Researcher: How does a small protein cover an exposed hydrophobic patch while accommodating the charged residues around it? That is the problem on these helices and loops of mitochondrial cytochrome c oxidase subunit 5A, from a chordate.

The target sequence is MNLYHEDSVPEPIIVQAALYACRRINNLPLAMRVLEMVKTKCDDRQDIYDYIVQELKPTLDDLGLKTVEEYGLEQVLD

The starting minibinder is SKYQKQNADFMKEFVDLVADQVKEKVKKKPTKVSKKVEKKVMKLKKKFDKAYDNFLKTGDPDDFIDVKARFGDILTLLDNDPDAQNLLPN

Backbone model:
């Protein structure tokens, strides 16, 4: 039994559609809120989050977006 | 199913975020054009909310398809309506 098939995370295709809509309206902060929503829904399941991020990576690259963690890792200080 | 419920919840959260953005932008820029965009978005959100509520009551896969269709209608508006595309940038 594969837990990621039954889990609580949104389907990557649906998340991708929302991200492209955010690009269409030129609202990058909204796209970041979508990524926060995905992270929140996966928060206790790191393996699920890693899977979704991997599936979203081509879309993130196409849009010029980074994950919340990548932006956080690039922060020098608060 | 649990899968469908969680996808419906994601779509609901996104639809709510879009609606909130529209209301905020119209409040700051209350023009005839921005109010018309607000009416379009809120009409589609009402249809989405009805589909979402039906799915919550039934759990029926056909109702989930309807939720996805109403979500898609909102994305199509954002993709095709230049007034929405001019209103919503941040």
């Amino acid at each position: 039994m594969n837990l990621y098939h039954e889990d609580s995370v949104p389907e990557p295709i649906i998340v991708q559609a929302a991200l492209y809509a955010c690009r269409r309206i030129n609202n990058l902060p909204l796209a970041m809120r979508v990524l926060e929503m995905v992270k929140t829904k996966c928060d206790d399941r790191q393996d699920i989050y890693d899977y979704i991020v991997q599936e979203l990576k081509p879309t993130l690259d196409d849009l010029g977006l980074k994950t919340v963690e990548e932006y956080g890792l690039e922060q020098v200080l608060d | 199913s649990k899968y469908q419920k969680q996808n419906a919840d994601f779509m609901k959260e996104f639809v709510d975020l879009v609606a909130d953005q529209v209301k905020e932008k119209v409040k700051k820029k209350p023009t005839k054009v921005s109010k018309k965009v607000e009416k379009k978005v809120m009409k589609l959100k009402k249809k989405f909310d009805k589909a979402y509520d039906n799915f919550l009551k039934t759990g029926d896969p056909d109702d989930f398809i309807d939720v996805k269709a109403r979500f898609g209608d909102i994305l199509t508006l954002l993709d095709n309506d230049p007034d929405a595309q001019n209103l919503l940038p941040n």

Modeller: All structures and binding effects here come from computation, with no measurement behind them.

Researcher: Take the binder mutant with F to L at position 10, L to I at position 17 and Q to E at position 21, all in helix 1.

Modeller: F10 nestles among target P10, I14, V15, A18, V34 and M37, L17 meets target L30 and R33, and Q21 hydrogen-bonds to target N27. The mutant is predicted to be harmful. Isoleucine adds target M37, but the hydrogen bond goes and leucine only grazes the patch, probably too small to fill it.

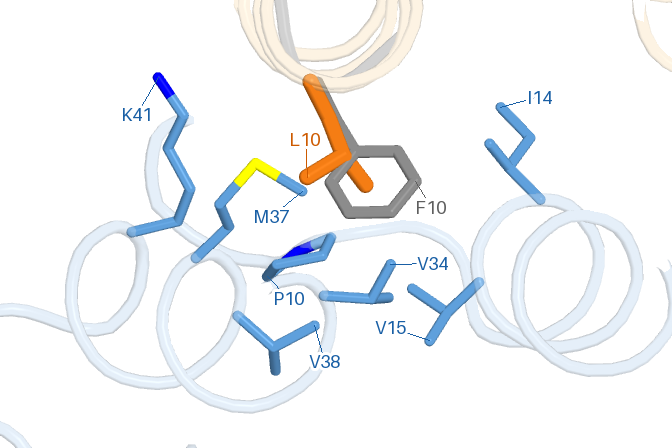
F to L at position 10 near target I14, V34 and M37, with the old side chain gray, the new orange and the target blue. Only one of the repeated predictions is pictured each time, with dashes for its possible hydrogen bonds; the description keeps to bonds found in a majority of the models.

Researcher: What about E to S at position 24, E to L at position 38 and N to Q at position 86?

Modeller: None has a lasting target contact, and replacing them is predicted to be harmless. The new residues also stay clear. The start remains the working design.

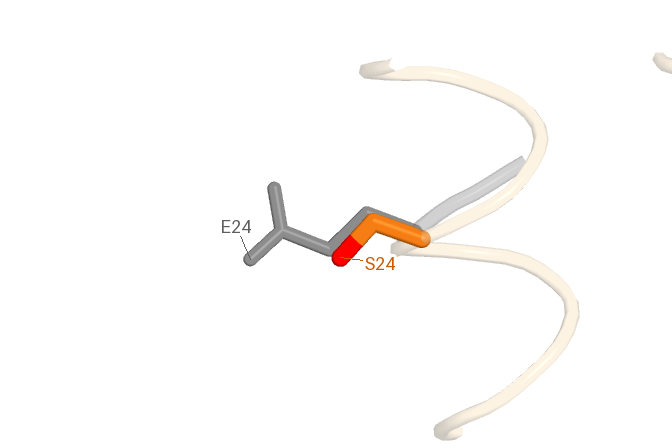
E to S at position 24, with no target residue nearby.

Researcher: And Y to M at position 3, D to E at position 79 and P to S at position 89?

Modeller: Y3 hydrogen-bonds to target E11, D79 in helix 3 salt-bridges target R24, and loop residue P89 touches target N26. This set is predicted to be helpful and becomes the working design. Methionine keeps only the packing against E11, glutamate loses the bridge but reaches target A21, and serine makes faint contact. Binder K2 and Q6 gain target D7, so new contacts may outweigh the lost bonds.

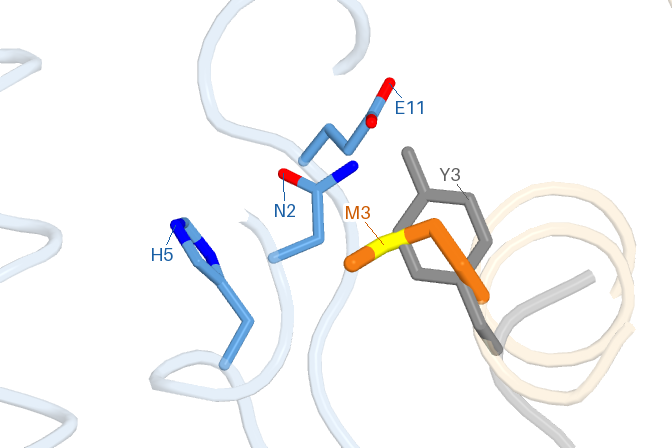
Y to M at position 3 near target H5 and E11.

Researcher: F to L at position 14, L to Q at position 17 and V to D at position 18?

Modeller: F14 covers target A18, C22 and V34, L17 covers target L30, R33 and M37, and V18 skims that L30. The combination is predicted to be very harmful. No reliable complex emerges, plausibly because helix 1 gives up much of its hydrophobic face.

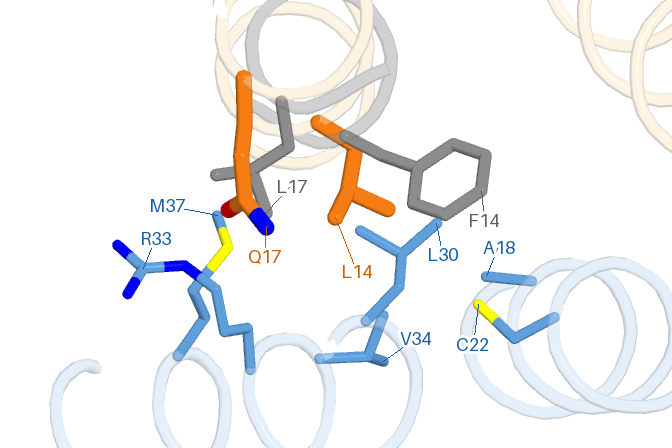
F to L at position 14 and L to Q at position 17 near target A18, L30 and V34.

Researcher: N to M at position 7 with L to P at position 75?

Modeller: N7 hydrogen-bonds to target E11, and L75 rests on target A17. The prediction is strongly harmful. Both replacements still pack there, but methionine loses the hydrogen bonds and proline probably strains helix 3.

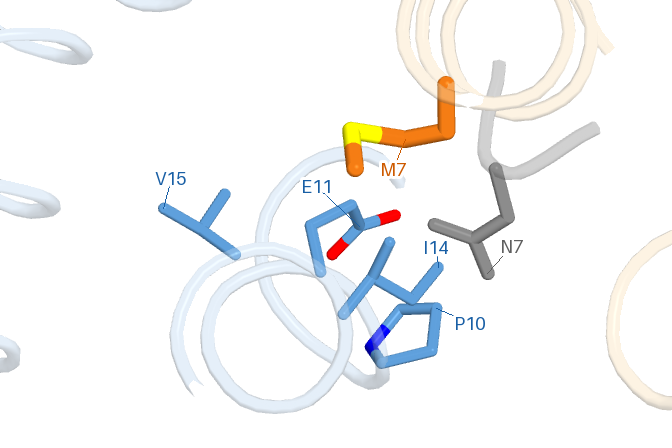
N to M at position 7 near target E11 and I14.

Researcher: How about Q to L at position 6 and F to H at position 14?

Modeller: Q6 bonds to target D7's backbone, while F14 lies on the hydrophobic patch. The pair is predicted to be severely harmful. Leucine cannot make that bond, and histidine loses target C22 and V34, perhaps being too polar for them.

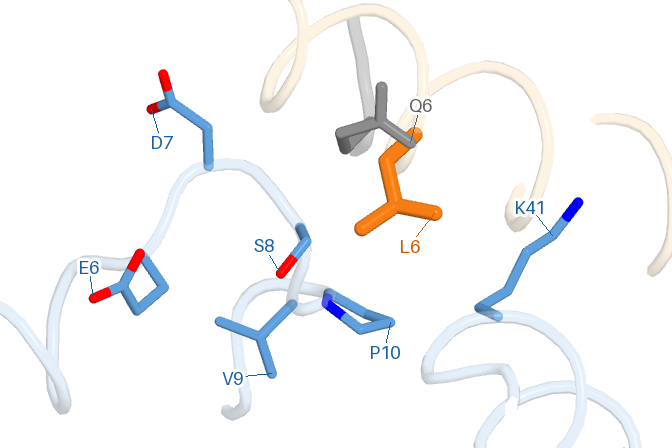
Q to L at position 6 near target D7, S8 and V9.

Researcher: E to D at position 13 and L to M at position 88?

Modeller: E13 salt-bridges target K41, and L88 in helix 4 leans on target I25. These are predicted to be harmless, but are not kept. Both contacts survive, as expected when charge and hydrophobicity are conserved.

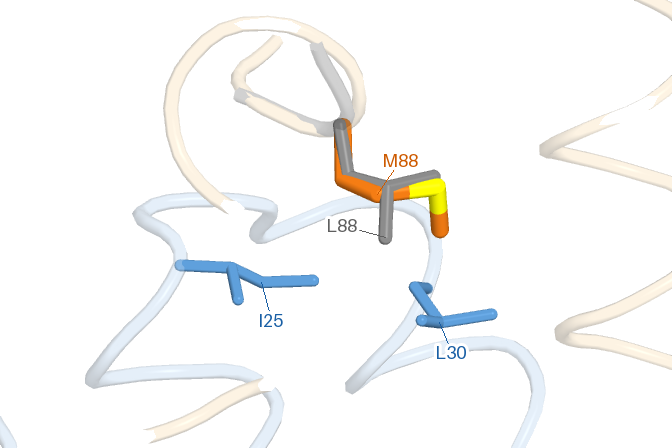
L to M at position 88 near target I25 and L30.

Researcher: Suppose L to M at position 88 accompanies Q to K at position 6 and M to F at position 11.

Modeller: L88 touches target I25, Q6 the target loop from D7 to V9, and M11 target I14. This is predicted to be very harmful. Lysine bonds to the backbone of target H5 and E6, and the other two keep their partners, while binder E79 loses its bond to target R24. These shifts do not clearly explain so large a drop.

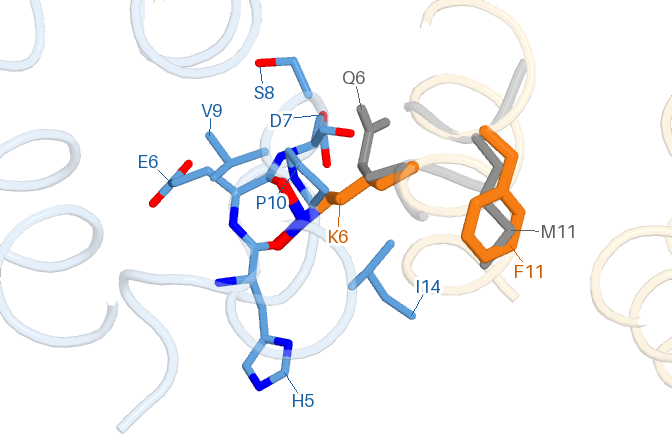
Q to K at position 6 and M to F at position 11 near target H5, E6 and I14.

Researcher: E to Y at position 13, Q to E at position 85 and L to M at position 88?

Modeller: E13 meets target M37 and K41, while Q85 and L88 share target I25. The mutant is predicted to be harmless, leaving the working design unchanged. The packing persists without the salt bridge, suggesting that bridge is dispensable.

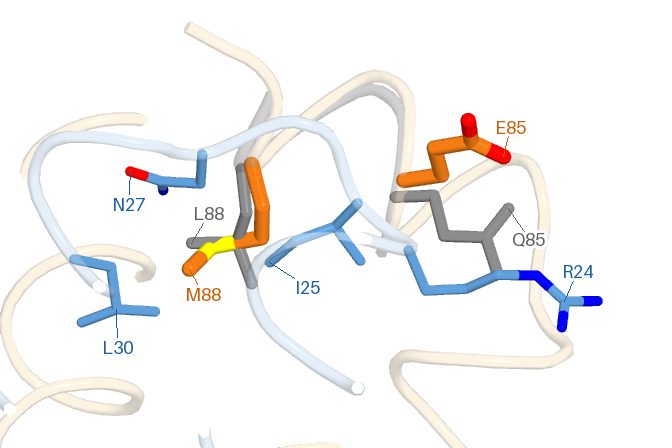
L to M at position 88 and Q to E at position 85 near target R24 and I25.

Researcher: Consider M to F at position 11, L to Q at position 17 and Q to Y at position 85.

Modeller: M11 touches target I14, L17 spans target L30, R33 and M37, and Q85 meets target I25. Together they are predicted to be highly harmful. Both aromatics keep those partners, but glutamine trades its packing for a hydrogen bond to R33, possibly a poor exchange.

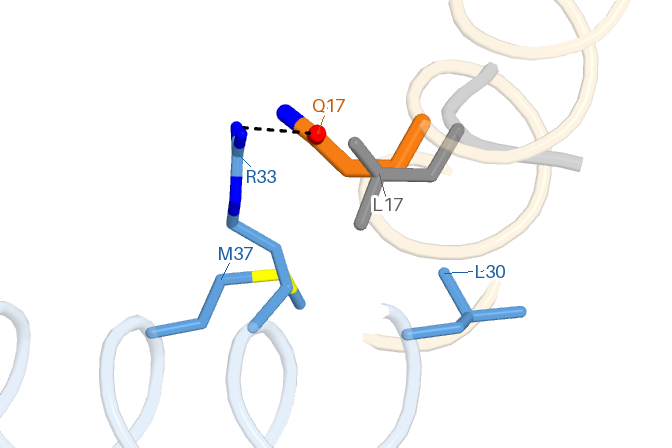
L to Q at position 17 near target L30, R33 and M37.

Researcher: Q to S at position 6 and L to V at position 17?

Modeller: Q6 bonds to target D7's backbone, and L17 lies across target L30, R33 and M37. This pair is predicted to be helpful and joins the working design. Serine bonds to the backbone of target S8 and V9, valine retains R33, and binder F14 picks up L30. Smaller side chains may let helix 1 settle more snugly.

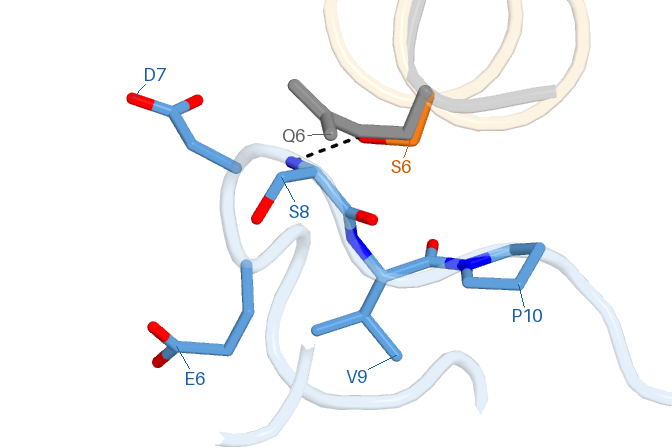
Q to S at position 6 near target S8 and V9.

Researcher: What of E to Q at position 13, Q to R at position 85 and L to I at position 88?

Modeller: E13 pairs with target K41, and the other two flank target I25. The predicted effect is harmful. Glutamine hydrogen-bonds to K41 and isoleucine preserves the contacts, but arginine lands near target R24, where like charges probably repel.

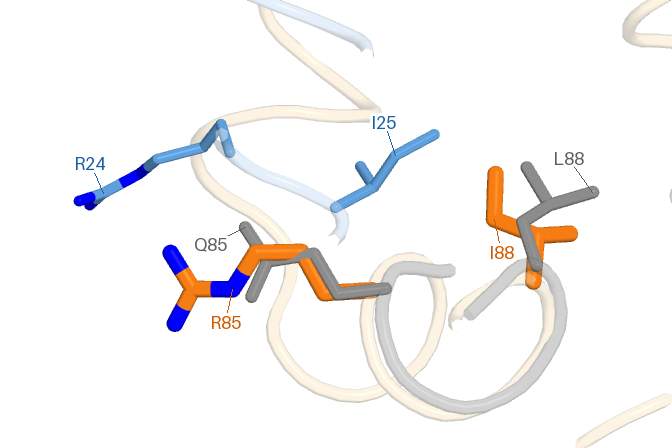
L to I at position 88 and Q to R at position 85 near target R24 and I25.

Researcher: K to N at position 2, Q to D at position 4 and F to W at position 71?

Modeller: K2 brushes target H5 and D7, Q4 has no stable partner, and F71 in helix 3 just reaches target I14 and A18. The trio is predicted to be helpful and is carried forward. Asparagine hydrogen-bonds to D7, aspartate stays free, and tryptophan covers target I14, A17 and A18, likely filling a gap.

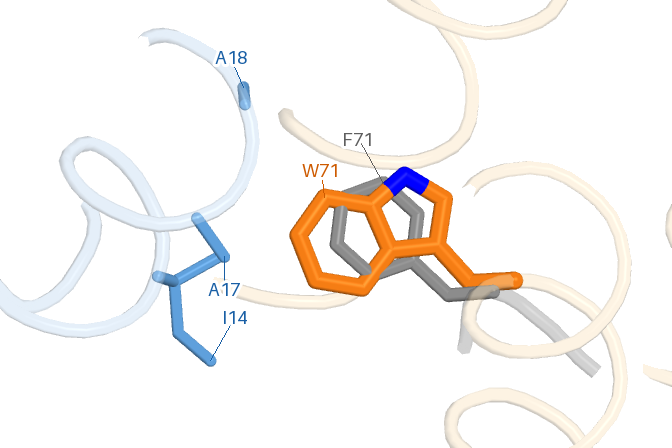
F to W at position 71 near target I14, A17 and A18.

Researcher: F to L at position 10, Q to F at position 85 and S to T at position 89?

Modeller: F10 sits amid the hydrophobic patch, Q85 touches target I25, and S89 now hydrogen-bonds to target N26. This mutant is predicted to be very harmful, with no dependable binding arrangement. Leucine at position 10 again accompanies a loss, hinting that the ring matters.

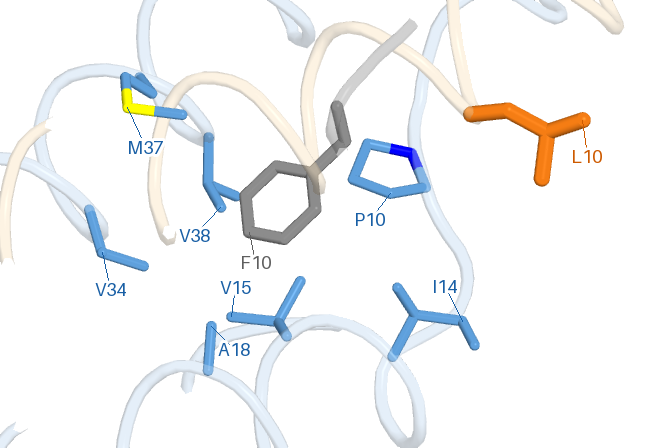
F to L at position 10, overlaid on the earlier pose, near target I14, V34 and M37.

Researcher: And S to Y at position 6, L to A at position 75 and S to E at position 89?

Modeller: S6 now bonds to target D7's backbone, L75 touches target A17, and S89 bonds to target N26. These are predicted to be harmful. Tyrosine loses the bond and may crowd the loop, alanine falls short of the target, and glutamate keeps N26 without the backbone bond.

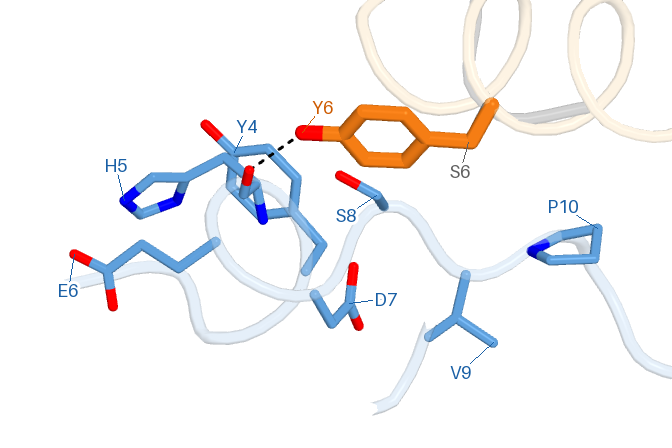
S to Y at position 6 near target D7, S8 and V9.

Researcher: E to M at position 13, F to Y at position 14 and E to G at position 79?

Modeller: E13 meets target M37 and K41, F14 covers target A18, C22, L30 and V34, and E79 touches target A21 and R24. The set is predicted to be severely harmful, and no trustworthy complex results. A buried hydroxyl or a helix loosened by glycine could be responsible.

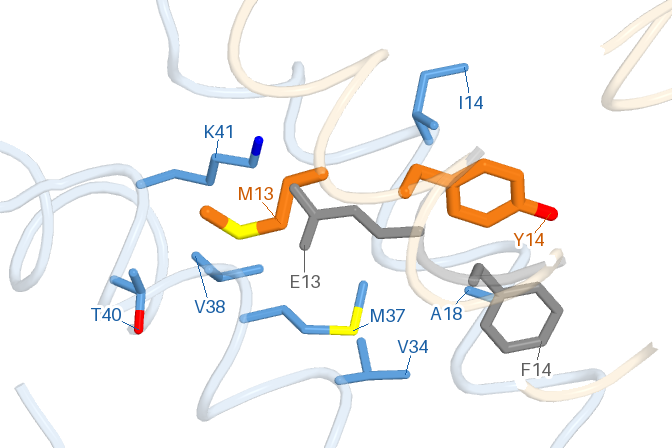
F to Y at position 14 and E to M at position 13, overlaid on the earlier pose, near target A18, V34 and K41.

Researcher: Which design comes out best?

Modeller: The one carrying N2, M3, D4, S6, V17, W71, E79 and S89. It is predicted to bind far better than the start, with a confidently modelled interface.

Its sequence is SNMDKSNADFMKEFVDVVADQVKEKVKKKPTKVSKKVEKKVMKLKKKFDKAYDNFLKTGDPDDFIDVKARWGDILTLLENDPDAQNLLSN

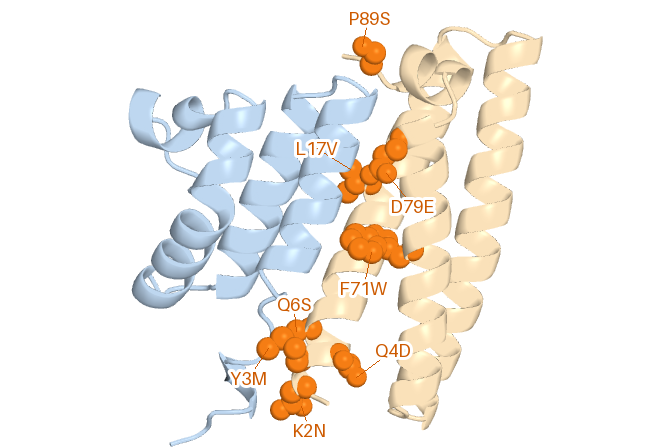
The final complex, with the target pale blue, the binder pale orange and changed side chains as orange spheres.

Researcher: So what does this target want?

Modeller: The replacements come in groups, so individual roles are inferred. The predictions favor a hydrophobic centre of binder F10, F14 and W71 over target I14, A18 and V34, with a compact nonpolar residue at position 17 and leucines at 75 and 78. Around it, they favor short hydrogen-bonding side chains at 2, 6 and 7 along the target loop, glutamate at 79 by target R24, leucine or methionine at 88 against target I25, and serine at 89 by target N26. Position 13 is more forgiving. They disfavor smaller or more polar replacements for the two phenylalanines, glutamine at 17, bulk at 6 or 11, positive charge at 85, and proline or glycine within helix 3.